# Mutations at the interface of an antibody Fv and a Rhizobium DUF3572 protein

The Fv covers a largely helical surface of a DUF3572 family protein from Rhizobium, where acidic side chains and an arginine lie among exposed prolines, alanines and leucines. The structures and effects on binding reported here come from computation, not from experiment.

Target sequence: MKNRDIPPGAEETAVAVLGWLANEPDMLSRFLALSGVQPGQLREAVNDPGFLAGMLEFLMQHEPTLMAFCAATETKPETVVSAHQQYVRPSLDSGEY

Starting Fv: VH: EVQLVQSGAEVKKPGESLKISCKGSGYNFDDHDIGWVRQMPGKGLEWMGIILPAFSSTRYSPSFQGQVTISADKSITTAYLQWSSLKASDTAMYYCARLTTDEKTVFIDLWGQGTLVTVSS VL: DIVMTQTPLSSPVTLGQPASISCRSSQSLVDNYGNTFLSWLQQRPGQPPRLLIYEASNRASGVPDRFSGSGAGTDFTLKISRVEAEDVGVYYCMQTLESPYTFGGGTKVEIK

Computed backbone of the complex, before any changes:
């Protein structure tokens, strides 16, 4: 049966973004300000899929930042968009609309 | 008390090396970037670069890239600014500055007292 | 680099009268979430800078309410409603939207 959890490719993308931002302290600081997370809390925050979704969205909201990541890591922008979609997929199992 | 305390004034000759320090106390050192700012005599403020001690990552202003080294030692909550070979044009006041991410933006909320570096023959 | 332009270069003011300092950036300091990356700093003679205003208009802790910041986008103003002797010094605007962070050239406030 196909697993509907976060696919390994989406997790790999999120980890790549984290690794890149960890070496970009000015961009990391901008993202952390938006998320209300201090740098010292980052190790705990990365366990939250909502935090990782916000991180991917941060890249997507500013094209120069997204392009900088993609160039530095040889990643296509589509891969970031796809990873973000997998993190923000809503639950539809309750019958609520 | 939350503070940044810098090392004392330095008088050096061109070609000498120098490492000045900035000790943070009264807060969690890993929670903040530390930036360095130059103020040449009678001039304004210039951003040199930052370090995030939690990851030992740095970003330099382009005009300072390759001219200085920014580093930190988390075990003693201290950031450093270092020259391998000083020039007379390095004569200036140097401030360390703590950045914070409060209120959805980034800004400097704490300054060191400054370290005067004088480079003359 | 984002260029920050301050006017005036010098602002002599009579005690108790207002002062107004302008800062203009070469591009918008507002991010895609609507946050403004503009700070105002005060440097008294012989002292390090200190934070006065963050996010264009929010006073830092311990800053008297005679200091106020306003503006959006590229045009910002710092006002001192009633200048006191302790307000003498150089005032800088600073942007932290993108690296390298940049400062305005400074405005010297002095008592005439």
């Amino acid at each position: 049966m196909k697993n509907r959890d976060i696919p390994p490719g989406a997790e790999e993308t999120a980890v790549a973004v984290l690794g890149w931002l960890a070496n970009e302290p000015d961009m990391l600081s901008r993202f952390l300000a938006l998320s209300g997370v201090q740098p010292g809390q980052l190790r705990e925050a990365v366990n939250d899929p909502g935090f990782l979704a916000g991180m991917l969205e941060f890249l997507m909201q500013h094209e120069p930042t997204l392009m900088a990541f993609c160039a530095a890591t040889e990643t296509k922008p589509e891969t970031v968009v796809s990873a973000h979609q997998q993190y923000v997929r809503p639950s539809l199992d309750s019958g609520e609309y | 008390e939350v503070q940044l305390v810098q090392s004392g004034a330095e008088v050096k000759k061109p070609g000498e090396s120098l490492k000045i320090s900035c000790k943070g106390s009264g807060y969690n050192f890993d929670d903040h970037d530390i930036g360095w700012v130059r103020q040449m005599p009678g001039k304004g403020l210039e951003w040199m670069g930052i370090i995030l001690p939690a990851f030992s990552s740095t970003r330099y202003s382009p005009s300072f890239q390759g001219q200085v080294t920014i580093s930190a030692d988390k075990s003693i909550t201290t950031a450093y600014l270092q020259w391998s070979s000083l020039k007379a044009s390095d004569t200036a006041m140097y401030y360390c500055a703590r950045l914070t991410t409060d209120e959805k933006t980034v800004f400097i909320d704490l300054w060191g007292q400054g370290t005067l570096v004088t480079v003359s023959s | 680099d984002i260029v920050m332009t301050q006017t005036p270069l010098s602002s002599p003011v009579t005690l108790g009268q207002p002062a107004s300092i302008s800062c203009r950036s070469s591009q918008s300091l507002v991010d895609n979430y609507g946050n403004t990356f503009l700070s105002w700093l005060q440097q008294r003679p012989g002292q390090p800078p200190r934070l006065l205003i963050y996010e264009a208009s929010n006073r830092a802790s311990g800053v008297p309410d005679r200091f106020s910041g306003s503006g959006a986008g590229t045009d910002f103003t710092l006002k001192i409603s009633r200048v006191e002797a302790e307000d003498v010094g150089v005032y800088y605007c600073m942007q932290t939207l993108e690296s390298p962070y940049t400062f305005g050239g400074g405005t010297k406030v002095e008592i005439k």

Numbering is sequential along each chain. Antibody residues carry VH or VL, and residues without a prefix belong to the target. Each round mutates the reference, the best design so far, and is compared with it.

## CDR-H2 and the light-chain loops

Round 1 pairs VH R59N with VL N32R and scores far below the starting design. In CDR-H2, VH R59 forms a salt bridge with E24 and rests against P25, while VL N32, in CDR-L1, lies against Q61 and hydrogen-bonds to its backbone. The variant cannot be placed reliably on the target, and the two effects cannot be separated.

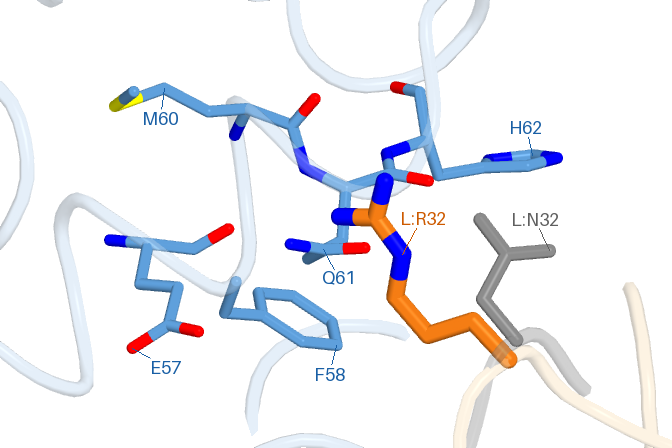
VL N32R is overlaid on the reference pose near Q61 and H62, with the old side chain gray, the new one orange and target residues blue. In every panel, a dashed line is a polar contact in that particular model; the description keeps to bonds found in a majority of the models.

In round 2, VH A54V is predicted to stabilize the complex. The CDR-H2 alanine has no consistent target contact, whereas valine just reaches P39, perhaps adding a little nonpolar burial against the proline ring. This variant becomes the reference.

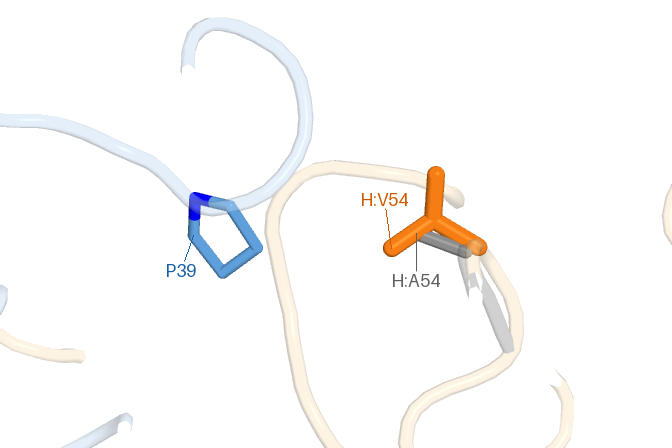
VH A54V is shown beside P39.

Round 3 tests VH R59Y, and the predicted effect is strongly negative. In the reference, the arginine pairs with both E24 and D26 and leans on P25; with tyrosine, the binding mode is uncertain. This acidic patch probably calls for a positive charge, which the asparagine of round 1 also lacks.

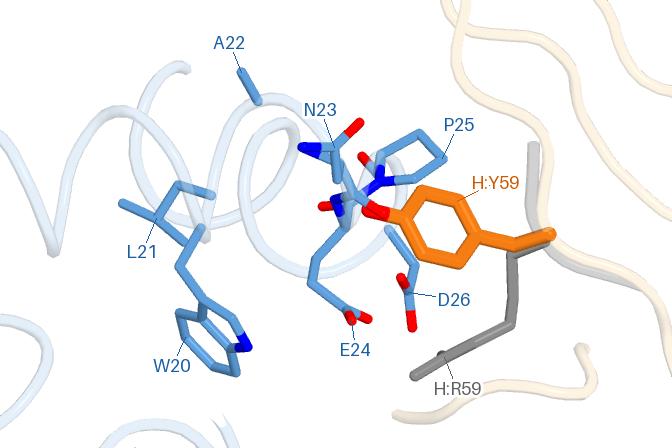
VH R59Y is overlaid on the reference pose near E24, P25 and D26.

VH S57R, in round 4, scores far below the reference. The CDR-H2 serine hydrogen-bonds to the A22 backbone and sits against N23. Arginine yields no dependable model, plausibly because it is too long for so close an approach to the helix.

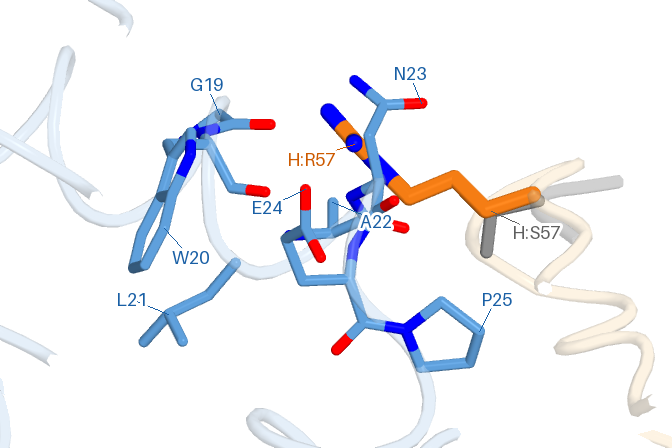
VH S57R is superimposed on the reference pose beside A22 and N23.

Round 5 introduces VL Y101N, which is predicted to destabilize the complex greatly. The CDR-L3 tyrosine lies against D26. The smaller asparagine may fail to fill that space, although the variant's own contacts are unresolved.

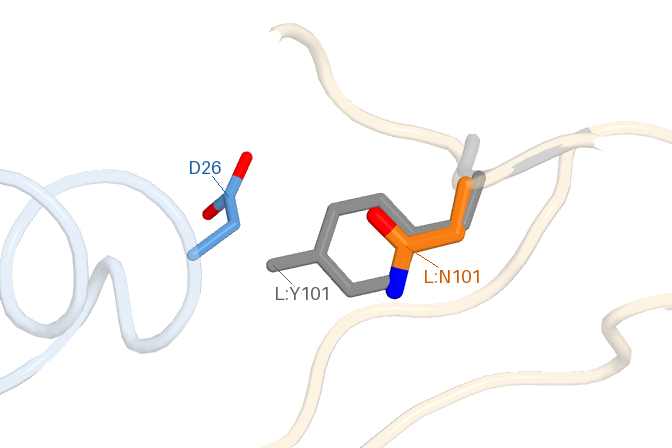
VL Y101N is drawn on the reference pose with D26.

## CDR-H1, CDR-H2 and CDR-L1

For VH D31T in round 6, the predicted effect is large and negative. The CDR-H1 aspartate fits against Q38 and hydrogen-bonds to the G40 backbone. A carboxylate suits the exposed backbone amides at the start of a helix, which may explain why the threonine variant has no well-defined placement.

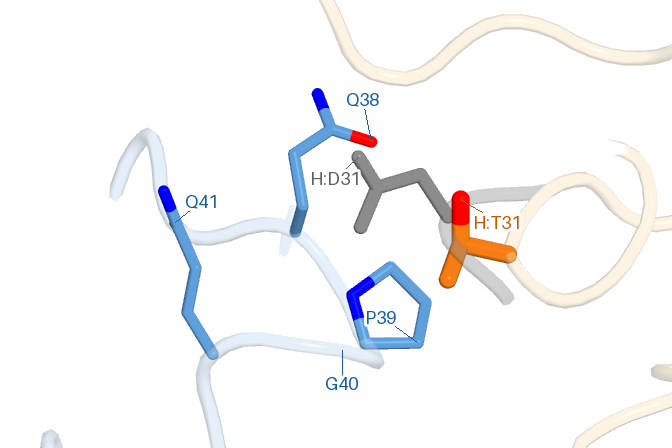
VH D31T is shown with Q38, P39, G40 and Q41.

Round 7 combines VH D31Y with VH S57D and scores far below the reference. Both original residues hydrogen-bond to the target backbone, at G40 and A22 respectively, and no reliable arrangement emerges without them. Either mutation could be responsible.

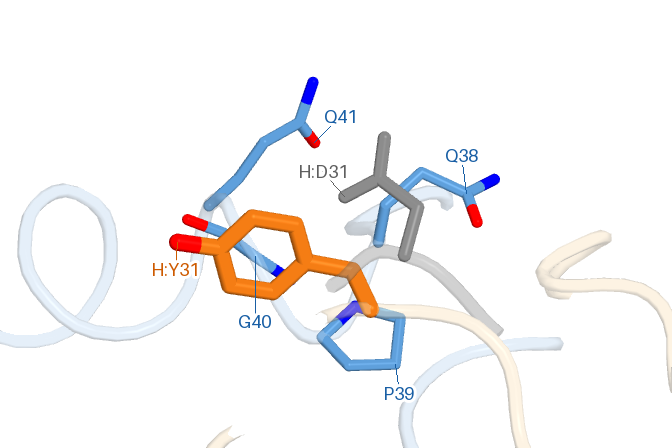
VH D31Y is overlaid on the reference pose near Q38 and G40.

Together, VH T58D and VL D31S are predicted to destabilize the complex severely in round 8. VH T58 in CDR-H2 only grazes N23 and P25, as VL D31 in CDR-L1 does R30 and L34. The variant's position is uncertain, and such light contacts do not explain the size of the loss.

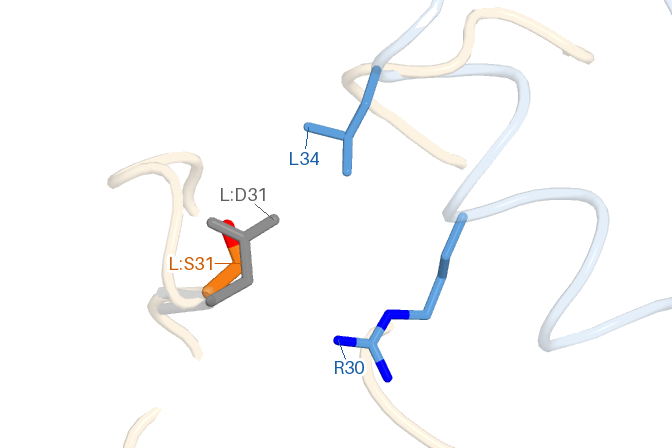
VL D31S is drawn on the reference pose with R30 and L34.

Round 9, with VH D31L and VH T105V, has a strongly negative predicted effect and gives no trustworthy structure. A leucine side chain cannot reproduce the aspartate's hydrogen bond to G40, while VH T105 in CDR-H3 merely brushes A33. The first mutation is the likelier cause, but this pair does not isolate it.

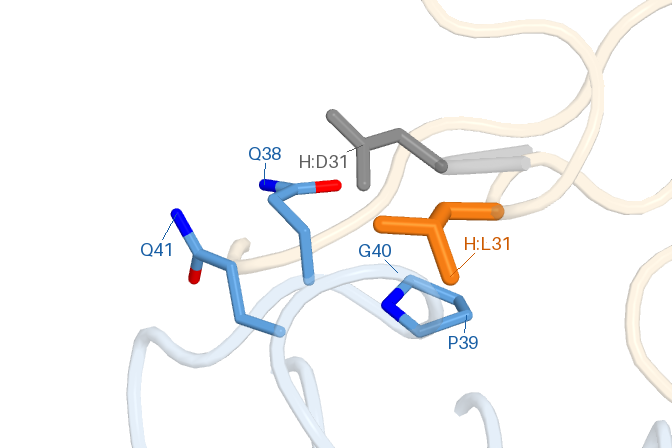
VH D31L is superimposed on the reference pose beside Q38 and G40.

In round 10, VL D31K scores far below the reference. The aspartate makes only marginal contact with R30 and L34, yet lysine leaves the binding mode unresolved. Since the serine of round 8 also removes the acid, a negative charge near R30 may matter, and lysine could add repulsion.

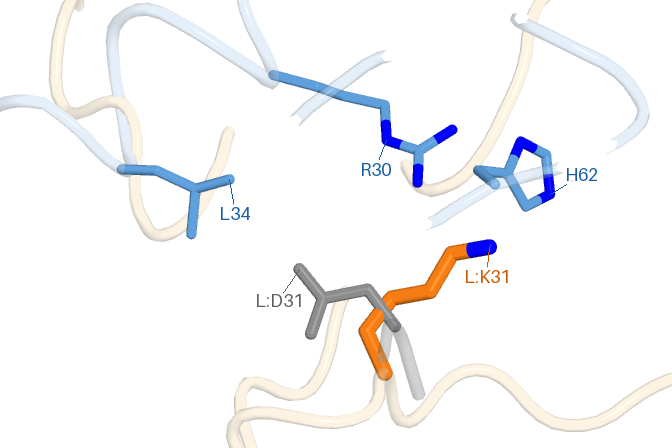
VL D31K is overlaid on the reference pose near R30, L34 and H62.

VH S57Y is predicted to destabilize the complex substantially in round 11. No dependable contacts can be assigned in place of the serine's with A22 and N23. Taken with the arginine result, this suggests that the site has little room for bulk.

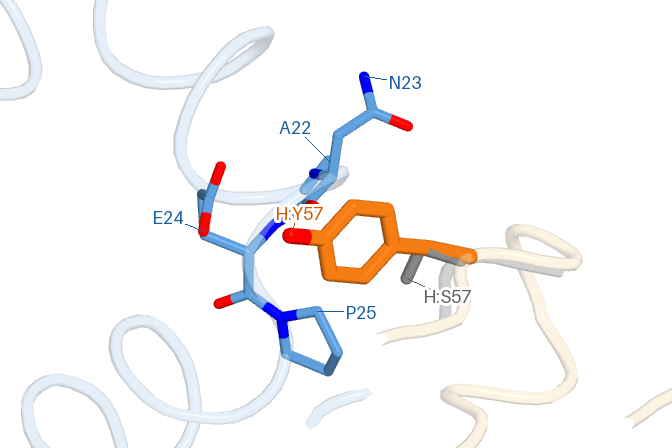
VH S57Y is drawn on the reference pose alongside A22 through P25.

Round 12 makes VH D31L alone, and it scores far below the reference. With the aspartate that engages Q38 and G40 gone, the Fv again has no settled orientation. This mutation is therefore enough for a large loss like that of round 9, leaving the effect of VH T105V unknown.

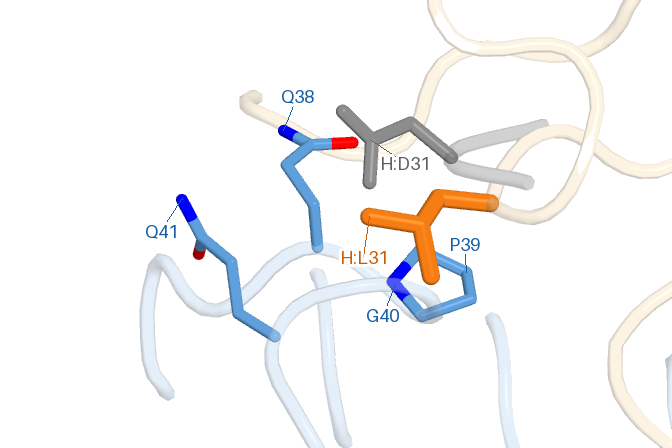
VH D31L appears on the reference pose with Q38 through Q41.

Round 13 joins VH D31L to VH T58F, with a sharply negative predicted effect. Phenylalanine replaces a threonine that skims N23 and P25, but the modelled complex is too uncertain to show new contacts. It evidently does not compensate for losing the aspartate beside G40.

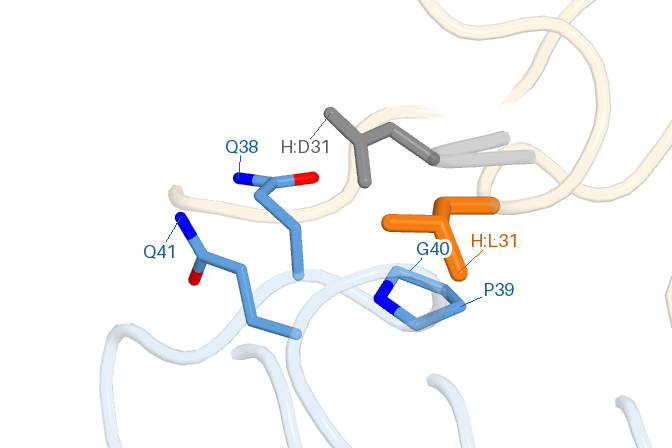
VH D31L is overlaid on the reference pose near Q38, P39 and G40.

## The light chain opposite R30 and L34

In round 14, VL L97D scores above the reference. The CDR-L3 leucine hydrogen-bonds to R30 through its own backbone; aspartate keeps that bond and adds a salt bridge to R30, the likely source of the gain. Elsewhere, VH S57 gains packing against P25 and VL N32 a further hydrogen bond to Q61, while VH V106 loses its packing against R30. The mutation is carried forward with VH A54V.

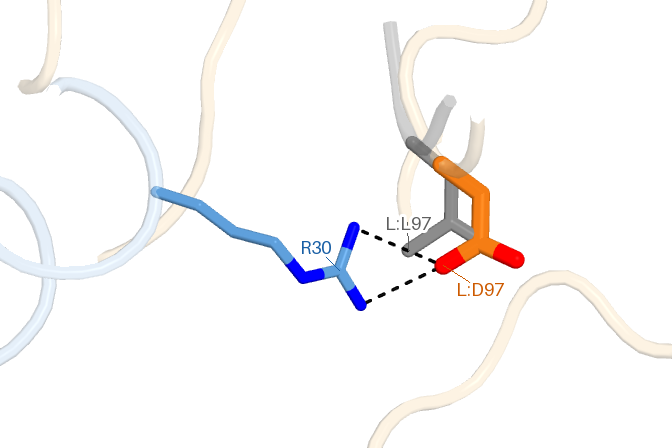
VL L97D is shown beside R30.

The predicted effect of VL N35T in round 15 is negative. The CDR-L1 asparagine lightly touches L34, and threonine makes no persistent contact. VL Y101 gains packing against D26 relative to the current reference, but VH R59 loses its salt bridge to that residue, an exchange that may contribute to the decline.

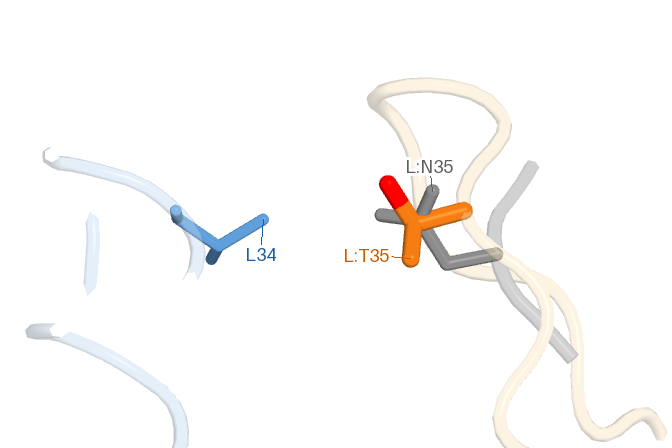
VL N35T is shown with L34.

## CDR-H2 and CDR-H3

Round 16 combines VH F55L with VH D102Q and is predicted to stabilize the complex. The CDR-H2 phenylalanine contacts A22, L28 and L42, of which leucine retains only A22. In CDR-H3, glutamine gives up the aspartate's faint contact with Q38. These losses do not explain the improvement, and neither mutation can be credited alone. Both enter the reference.

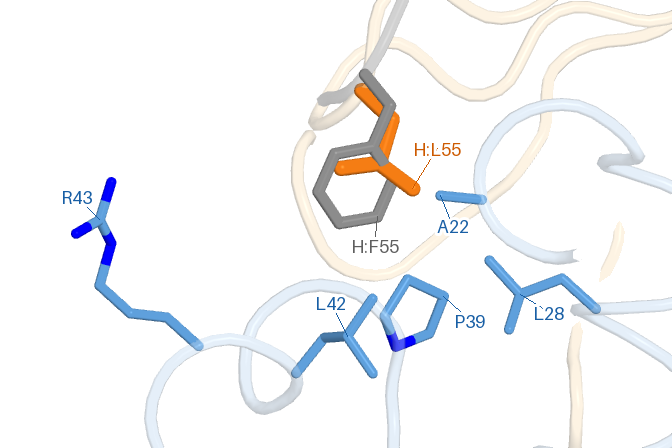
VH F55L is shown among A22, L28, P39 and L42.

VH E103G, in round 17, scores far below the reference. Glutamate and glycine both just reach A33, and VL Y101 gains packing against D26, so the contacts do not account for the drop. Glycine may make CDR-H3 too flexible.

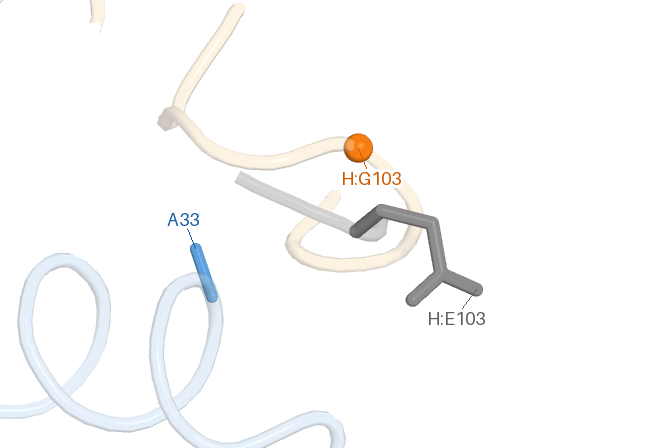
VH E103G is shown next to A33.

In round 18, VH K104I is predicted to destabilize the complex markedly. Both lysine and isoleucine graze A33 and L34, but nearby VH V106 loses its packing against S29. A branched, nonpolar residue may shift the conformation of CDR-H3.

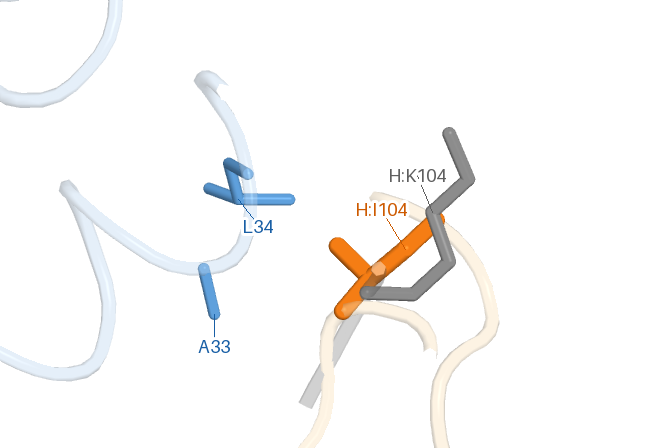
VH K104I is shown with A33 and L34.

## The interface as a whole

The best design is that of round 16, which carries VH A54V, VH F55L, VH D102Q and VL L97D. It scores far above the starting Fv, and its interface is predicted with confidence.

Its sequence: VH: EVQLVQSGAEVKKPGESLKISCKGSGYNFDDHDIGWVRQMPGKGLEWMGIILPVLSSTRYSPSFQGQVTISADKSITTAYLQWSSLKASDTAMYYCARLTTQEKTVFIDLWGQGTLVTVSS VL: DIVMTQTPLSSPVTLGQPASISCRSSQSLVDNYGNTFLSWLQQRPGQPPRLLIYEASNRASGVPDRFSGSGAGTDFTLKISRVEAEDVGVYYCMQTDESPYTFGGGTKVEIK

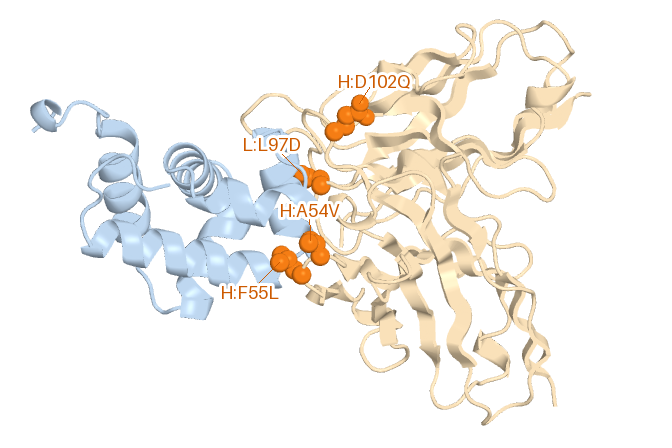
The whole complex is shown with the target pale blue, the Fv pale orange and side chains that differ from the start as orange spheres.

The predictions favor a binder that complements the target's charges, with arginine at VH 59 facing E24, aspartate at VL 97 paired with R30, and aspartate retained nearby at VL 31. They also favor short polar side chains that bond to the target backbone: aspartate at VH 31 for G40 and serine at VH 57 for A22. Further hydrogen bonds link VH D33 to S29 and VL N32 to Q61, though neither position is tested alone.

Moderately sized nonpolar residues appear to suit the CDR-H2 packing, with VH L52 and VH V54 against P39. VH L55 lies against A22, but is supported only in combination with VH D102Q. Along the central helix, the unmutated VH T101, VH V106, VL Y33, VL F37 and VL S99 cover the face from D26 to L34.

The mutations to avoid are those that remove the charge at VH 31 or VH 59, add bulk at VH 57, or put a positive charge at VL 31. The predictions also favor keeping VL N35, VL Y101, VH E103 and VH K104, where the replacements tried are costly even though direct contact is light or intermittent.